# Swapping side chains in a nanobody against a VOC domain-containing protein

The target is a bacterial VOC domain-containing protein, or possibly one domain of it: MGAHVIHFEVVGKDGPALQSFYSKVFDWTLDTNNPGGYGMYRPGDGEGIAGGIGASQDGGPGHVTFYVHAEDPEATLRRVEAAGGRVLMPLTEIAPETTIALFADPEGHVVGLM

The starting nanobody, numbered sequentially along its chain, is: QVQLQESGGGLVQAGGSLRLSCAASGTTYKIPVMGWYRQAPGKEREFVAAINRGGITRYADSVKGRFTISRDNAKNTVYLQMNSLKPEDTAVYYCAVEFGGWSGAFAKTYWGQGTQVTVSS

The predicted pose of the binder on its target:
């Protein structure tokens, strides 16, 4: 059984402007009620992929990416390297009880893993 | 375990000022985002202001120009300077901190116990 994409993400320098753009273009309702102002999107009727639109919180340029859930993230990262990708951030606790990893595909696109 | 301690609330006349403080302790993680929410009786908790570690701020439209948020990273403390207060600013003000700074997708928010702000006409 293949791993699932569980979240897409668009992060840029001007979070509110990006949120306004996507809301106007696709008629999305984004929930920004969190301290960082990250705009949570949930597809109606349960179809599609949930995601978010927000601002970089460290001043960086942002990203467009998606997160895949893997039953064995460590093994998946080894497969990434064997297939020509590169681990950018190993499994790392970024907040209490929250661990992610980041890798680059062979063309340098950053993808999240949990 | 993250502990948040608010202070600075109280009773003030309309047009007056208050300064709220919130110190975070019990964590070795750098705190990417700190902020304030408020809840008036019979209403849902609403966003007031937030500031990230680099000093980028966000404000609710209702407080822009009157409230100023700042933080002291060395003390893990966030401040809210509230000027030109109005009776509709009356609420319990909650400190919030959010971890997960690179991405908002999996960020987690921790809350203080709240401090009462009452603005009399």
């Amino acid at each position: 059984m293949g791993a699932h994409v569980i979240h897409f993400e668009v992060v840029g320098k001007d979070g509110p402007a990006l949120q306004s753009f996507y809301s106007k273009v696709f008629d999305w309702t984004l929930d920004t009620n969190n301290p960082g102002g990250y705009g949570m999107y949930r597809p109606g009727d349960g179809e599609g992929i949930a995601g978010g639109i927000g601002a970089s919180q460290d001043g960086g340029p942002g990203h467009v990416t998606f997160y895949v859930h893997a039953e064995d993230p460590e093994a998946t990262l080894r497969r990434v390297e064997a297939a020509g990708g590169r681990v950018l951030m190993p499994l790392t606790e970024i907040a209490p009880e929250t661990t992610i990893a980041l890798f680059a595909d062979p063309e340098g696109h950053v993808v999240g893993l949990m | 375990q993250v502990q948040l301690q608010e202070s600075g609330g109280g009773l003030v006349q309309a047009g007056g000022s208050l300064r709220l403080s919130c110190a975070a302790s019990g964590t070795t993680y750098k705190i990417p985002v700190m902020g304030w929410y408020r809840q008036a009786p019979g209403k849902e908790r609403e966003f007031v202001a937030a500031i990230n570690r680099g000093g980028i701020t966000r404000y609710a439209d209702s407080v822009k120009g009157r409230f100023t948020i700042s933080r002291d990273n060395a003390k893990n403390t966030v401040y809210l300077q509230m000027n030109s207060l109005k009776p509709e600013d009356t609420a319990v003000y909650y400190c919030a901190v959010e971890f997960g700074g690179w991405s908002g997708a999996f960020a987690k928010t921790y809350w203080g116990q709240g401090t009462q702000v009452t603005v009399s006409s």

Every structure and binding change here is a computer prediction, not a measurement.

## F106L

What is the predicted effect of the CDR3 swap F106L on complex formation?

Result: Complex formation is predicted to be essentially unaffected. The binder's F106 rests against target H7, Y67 and M114. Leucine keeps Y67 and M114 and trades H7 for I100, so a smaller hydrophobic side chain seems able to serve on this patch. The starting design remains the parent sequence, the best so far and the base for the next mutant.

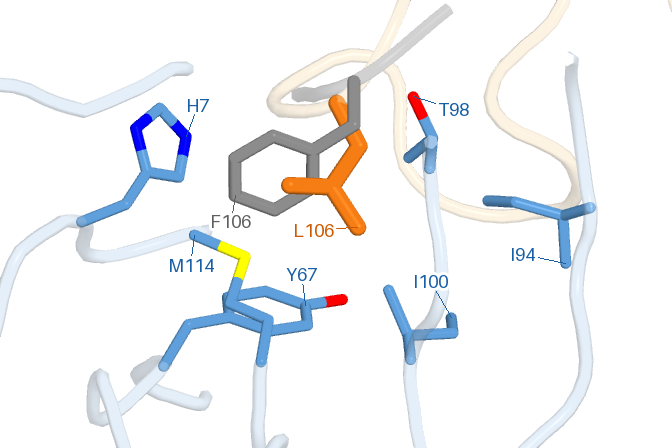
F106L near target H7, Y67, I100 and M114, with the old side chain gray, the new one orange and target residues blue. These views use one predicted model apiece and draw its polar contacts as dashes; the description keeps to bonds found in a majority of the models.

## R58L and Y110L

Is pairing R58L in CDR2 with Y110L in CDR3 favourable or unfavourable for modelled binding?

Result: Strongly unfavourable in the model. In the parent sequence, R58 hydrogen-bonds to the backbone of target P35 and lies against G37, while Y110 touches target P96. The mutant cannot be placed reliably on the target. Leucine's side chain cannot make arginine's hydrogen bond, but either swap could be responsible, and both are dropped.

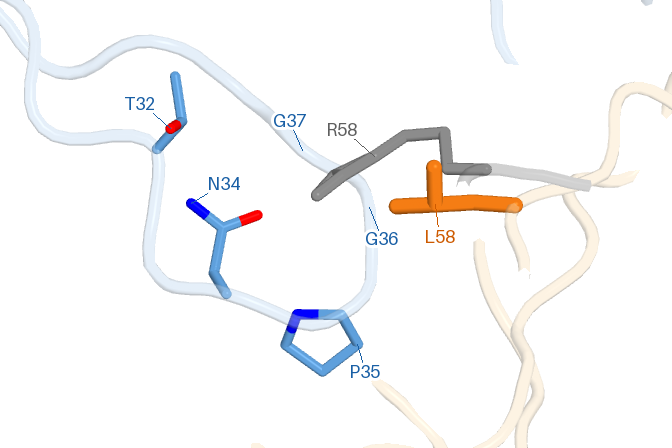
R58L beside target N34, P35, G36 and G37.

## V33W

Suppose your budget covers only mutants predicted to bind better. Does V33W in CDR1 qualify?

Result: It qualifies; predicted binding goes up. Valine touches target P35, G36 and Q57, and tryptophan keeps P35 and G36. Elsewhere, binder Y29 gains target A95, and the backbone of binder G101 hydrogen-bonds to Q57. A broad, flat ring plausibly suits the exposed surface of a proline-glycine stretch. V33W joins the parent sequence.

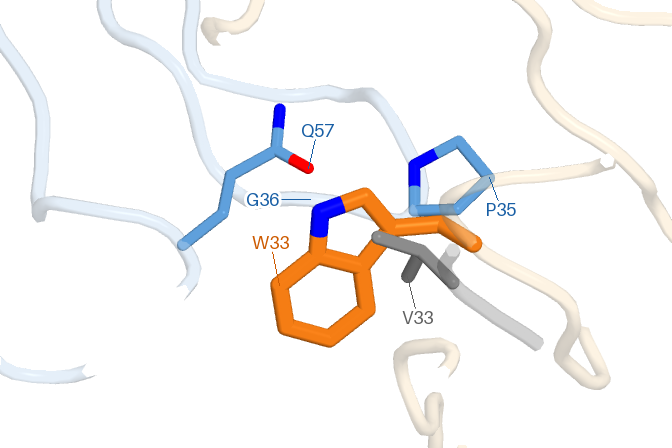
V33W with target P35, G36 and Q57.

## G104H and K108R

How should the CDR3 swaps G104H and K108R affect complex formation?

Result: Complex formation is predicted to be disfavoured. Binder G104 only grazes target Y38 and Q57, whereas histidine leans on Y38 and hydrogen-bonds through its backbone to target E9. Binder K108 hydrogen-bonds to the backbone of target P96, a link that arginine loses. That loss, or the removal of a flexible glycine, may outweigh the new contacts. Neither swap is kept.

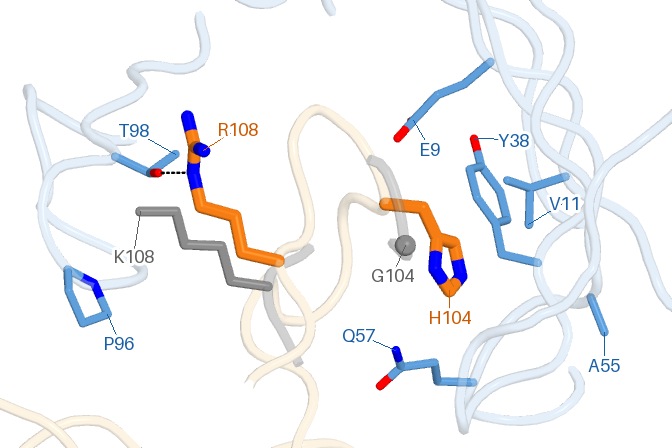
G104H and K108R near target E9, Y38, Q57, P96 and T98.

## F99I

Would you call F99I in CDR3 favourable or unfavourable?

Result: Neither; the prediction looks neutral. Phenylalanine and isoleucine both sit against target A95, and binder Y29 picks up target I94. Covering alanine's small methyl group apparently does not require an aromatic ring. The parent sequence keeps F99.

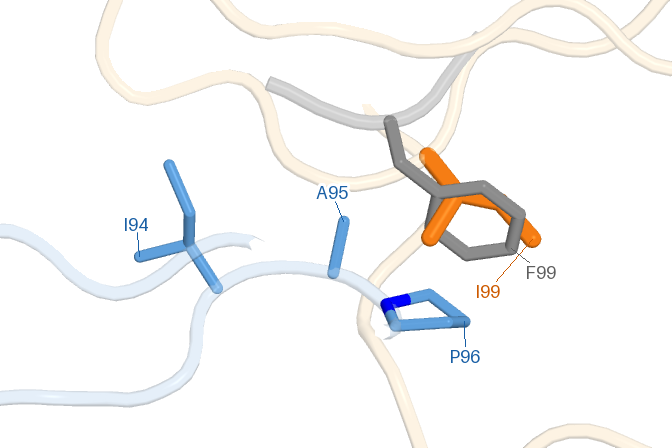
F99I beside target I94, A95 and P96.

## G100A

Does G100A in CDR3 earn a place in a budget reserved for predicted gains?

Result: It doesn't; predicted binding goes down. Glycine and alanine both merely brush target I94, and binder Y29 loses its contact with target A95. The added methyl finds little to grip and may restrict a backbone shape that glycine allows. G100 stays.

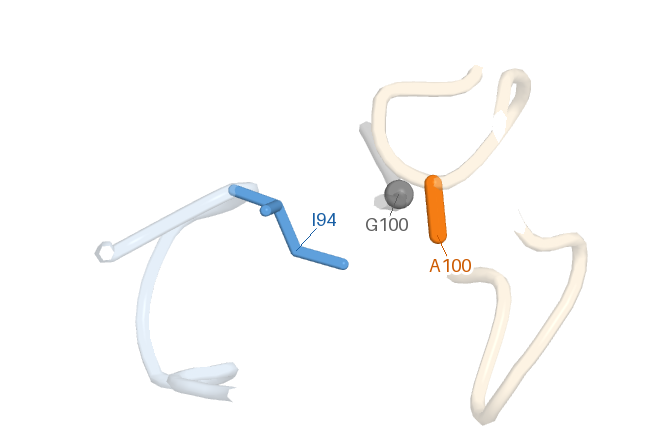
G100A next to target I94.

## P32N

What do you expect P32N in CDR1 to do to complex formation?

Result: Complex formation is predicted to be favoured. Proline hardly reaches target Q57, but asparagine hydrogen-bonds to it. Amide side chains can both donate and accept hydrogen bonds, which makes the pair a plausible match. The gain comes despite the loss of hydrogen bonds from binder E98 to the target G36 backbone and from the binder G101 backbone to Q57. The parent sequence now carries P32N and V33W.

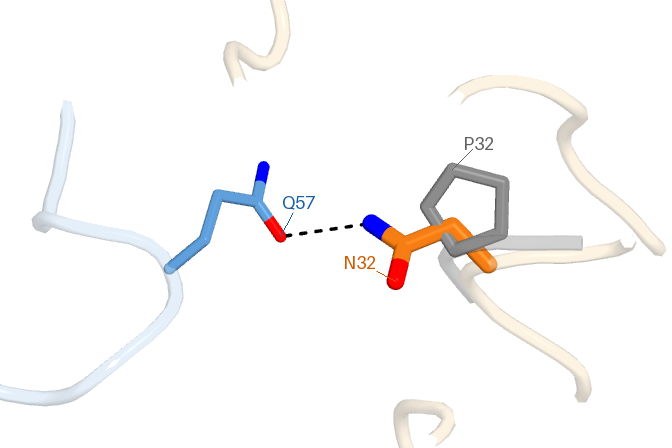
P32N next to target Q57.

## R58W

Is R58W in CDR2 favourable or unfavourable for computed binding?

Result: The prediction is strongly unfavourable. Binder R58 hydrogen-bonds to the backbone of target P35 and rests on G36; with tryptophan, the model finds no trustworthy arrangement of the complex. This time position 58 changes alone, which suggests that a rigid ring cannot replace arginine's long, flexible reach to the target backbone. R58 stays.

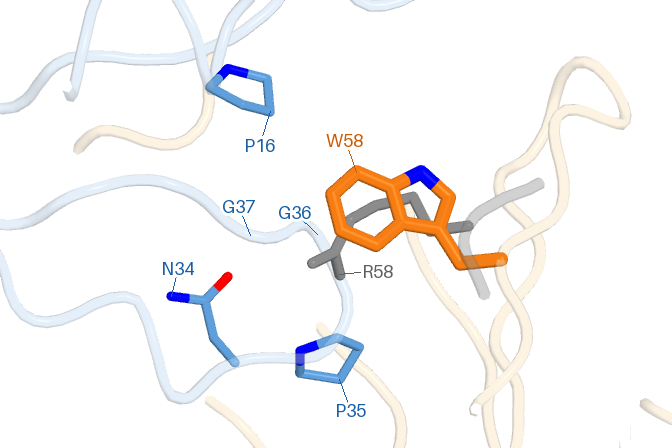
R58W beside target N34, P35, G36 and G37.

## F99G and W102Q

If only predicted improvements are worth making, does the CDR3 pair F99G and W102Q qualify?

Result: It doesn't; predicted binding falls sharply. Binder F99 covers target A95 and P96, and binder W102 lies against target Y67 and L102. Glycine and glutamine only skim the surface, and binder Y29 also loses its hold on target E93. Stripping hydrophobic bulk from the loop is the likely cost, though the share of each swap is unknown. Both are discarded.

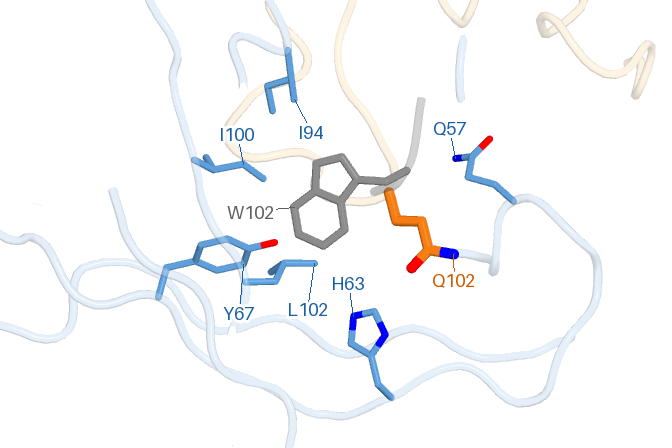
W102Q among target Q57, H63, Y67 and L102.

## F106N

Predict how F106N in CDR3 affects complex formation.

Result: The model leaves complex formation about where it was. Asparagine gives up phenylalanine's contacts with target H7, Y67 and M114 and touches T98 instead. Meanwhile, binder S103 settles against Y67, and binder A105 moves from Y67 to M114. These neighbours may compensate, which would explain why a small polar residue is tolerated. The parent sequence is unchanged.

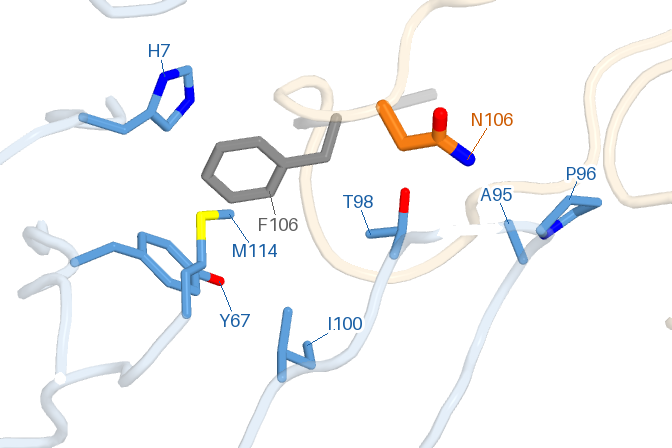
F106N near target H7, Y67, T98 and M114.

## F99L and F106W

Are F99L and F106W, made together in CDR3, favourable or unfavourable?

Result: Favourable, by the prediction. Leucine keeps target A95 and releases P96. Tryptophan retains H7, Y67 and M114 and spreads onto target I6, T98 and I100, a largely hydrophobic strand surface. The wider coverage is tempting as an explanation, but this mutant alone cannot assign the credit. Both swaps enter the parent sequence.

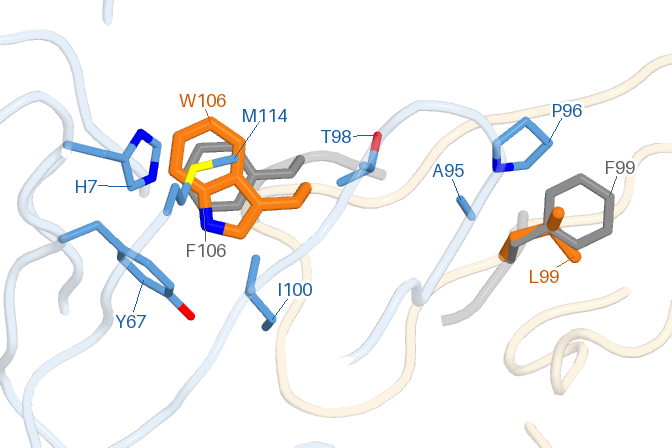
F106W and F99L with target H7, Y67, A95, P96, T98, I100 and M114.

## R58S and E98T

Would R58S in CDR2 with E98T in CDR3 make the cut if only predicted gains count?

Result: It wouldn't; predicted binding drops steeply. Serine makes no lasting contact where binder R58 holds target P35 and G36, and threonine scarcely meets P35, which binder E98 lies against. New contacts appear, including a backbone hydrogen bond between binder G100 and target I94, but binder Y37 and K108 lose hydrogen bonds. Both shorter side chains probably loosen the grip around P35, and the pair is rejected.

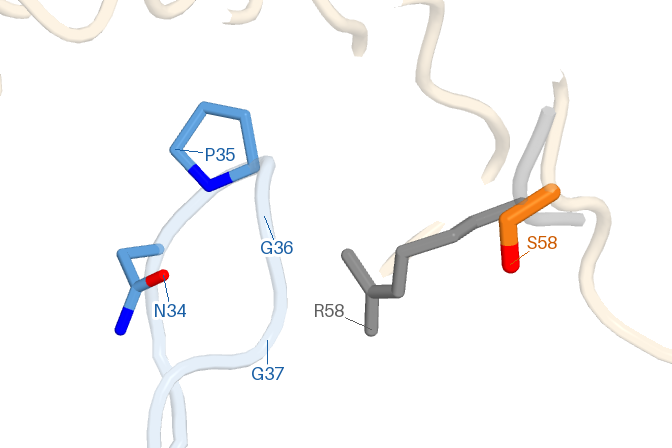
R58S beside target N34, P35, G36 and G37.

## I56R

What does I56R in CDR2 do to modelled complex formation?

Result: It is predicted to make little difference. Isoleucine touches target D58, and arginine extends that contact to G59, while framework residue Y37 of the binder loses its hydrogen bond to target N33. Arginine beside aspartate might suggest a salt bridge, but none appears. I56 is retained.

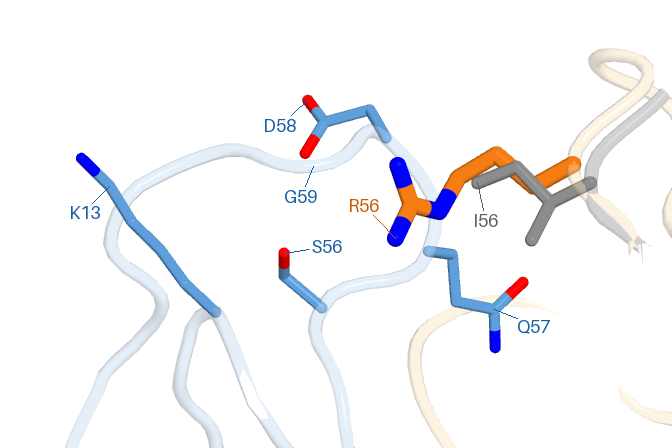
I56R near target Q57, D58 and G59.

## G104F

Should G104F in CDR3 be favourable or unfavourable for binding?

Result: It is computed to be highly unfavourable. Where glycine makes only glancing contact, phenylalanine presses on target E9, V11 and Y38 and forms a backbone hydrogen bond to E9. The added contacts do not explain the decline. Since the mutant containing G104H also fares worse, the loop may need glycine's small size or backbone freedom here. G104 stays.

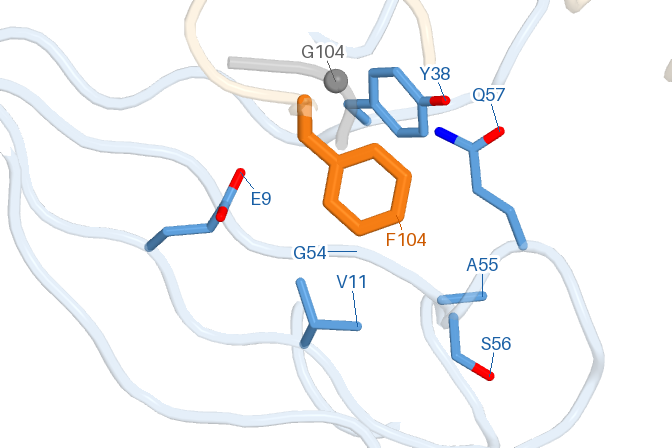
G104F among target E9, V11, Y38 and Q57.

## Y29W

On a budget limited to predicted improvements, does Y29W in CDR1 qualify?

Result: It doesn't; modelled binding weakens. Both rings lie along target E93, I94, A95 and P96, but only tyrosine hydrogen-bonds to E93. Contacts shift elsewhere too, with binder N52 and I56 letting go of target Q57 and D58. Tyrosine's hydroxyl probably helps hold this edge in place, and Y29 is kept.

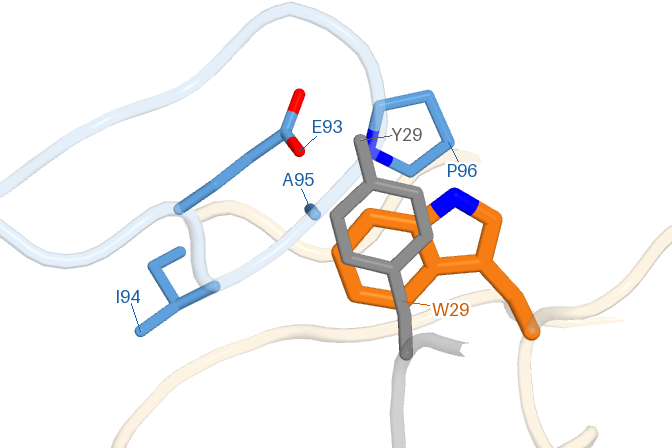
Y29W along target E93, I94, A95 and P96.

## W106F

What is the predicted effect on complex formation of W106F, which restores the original CDR3 residue?

Result: The prediction favours complex formation. Phenylalanine keeps target I6, H7, Y67 and M114 but gives up T98 and I100, so wider coverage is not necessarily better. This mutant differs from the earlier P32N and V33W parent sequence only by F99L, and it outranks that design. Leucine at 99 is therefore a predicted gain on its own, although its contact with target A95 does not show why. W106F is carried forward.

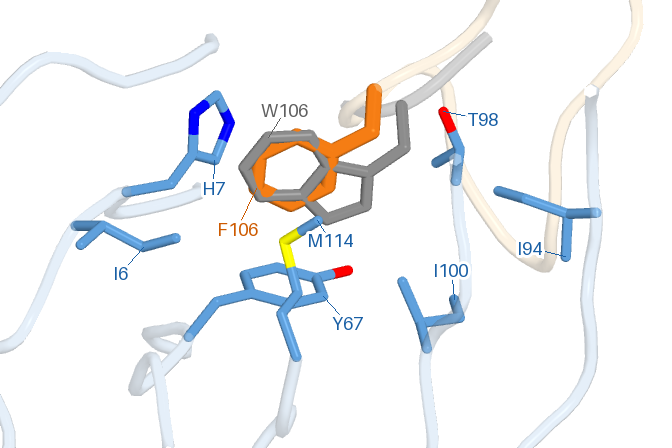
W106F with target I6, H7, Y67, T98, I100 and M114.

## F106Y

Is F106Y in CDR3 favourable or unfavourable in the model?

Result: Predicted to be strongly unfavourable. Tyrosine keeps target H7, Y67 and M114 and exchanges I6 for T98. Binder W102 loses its hydrogen bond to Y67, and binder A105 shifts from Y67 to target Y38. A hydroxyl at the ring's tip may push the loop out of position. Polarity or size alone cannot explain it, since asparagine and tryptophan are tolerated in earlier backgrounds. F106 stays.

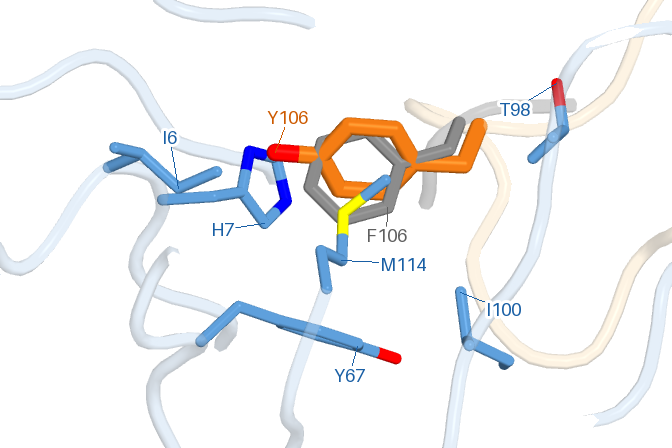
F106Y with target I6, H7, Y67, T98 and M114.

## The best design

The best design carries P32N, V33W and F99L. It is predicted to bind far better than the start, with a confidently modelled interface.

Its sequence is: QVQLQESGGGLVQAGGSLRLSCAASGTTYKINWMGWYRQAPGKEREFVAAINRGGITRYADSVKGRFTISRDNAKNTVYLQMNSLKPEDTAVYYCAVELGGWSGAFAKTYWGQGTQVTVSS

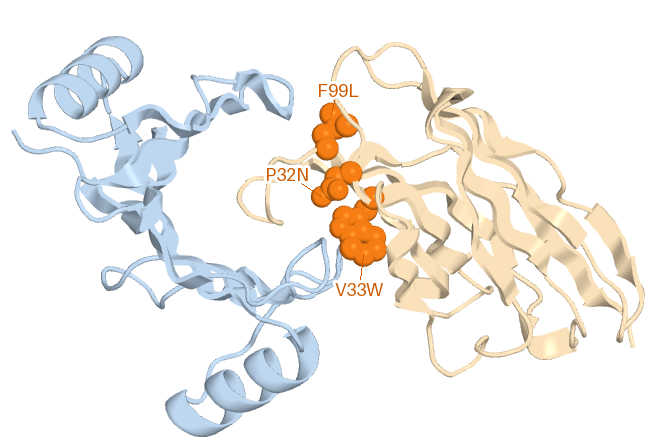
The whole final complex, with the target pale blue, the binder pale orange and the side chains that differ from the start as orange spheres.

## What this target wants

The predictions favour a binder that surrounds the target's N34 to G36 loop. Binder W33 supplies a broad ring, R58 a long hydrogen-bond donor and Y37 another backbone hydrogen bond, with A50, E98 and T109 also against target P35. Nearby, target Q57 takes hydrogen bonds from binder N32 and N52.

Along target E93 to P96, the predictions favour tyrosine at binder position 29, for both its ring and its hydroxyl, and leucine at 99. On the strand surface around target Y67, the best design uses W102 and F106 for hydrophobic cover, with S103 hydrogen-bonding to target E9. Position 106 accepts several side chains, but phenylalanine beats tryptophan and does far better than tyrosine.

The predictions argue against replacing binder R58, adding side chains at G100 or G104, or shrinking positions 99 and 102 together. Extra contacts alone are a poor guide, since several mutants gain them and are still predicted to bind worse.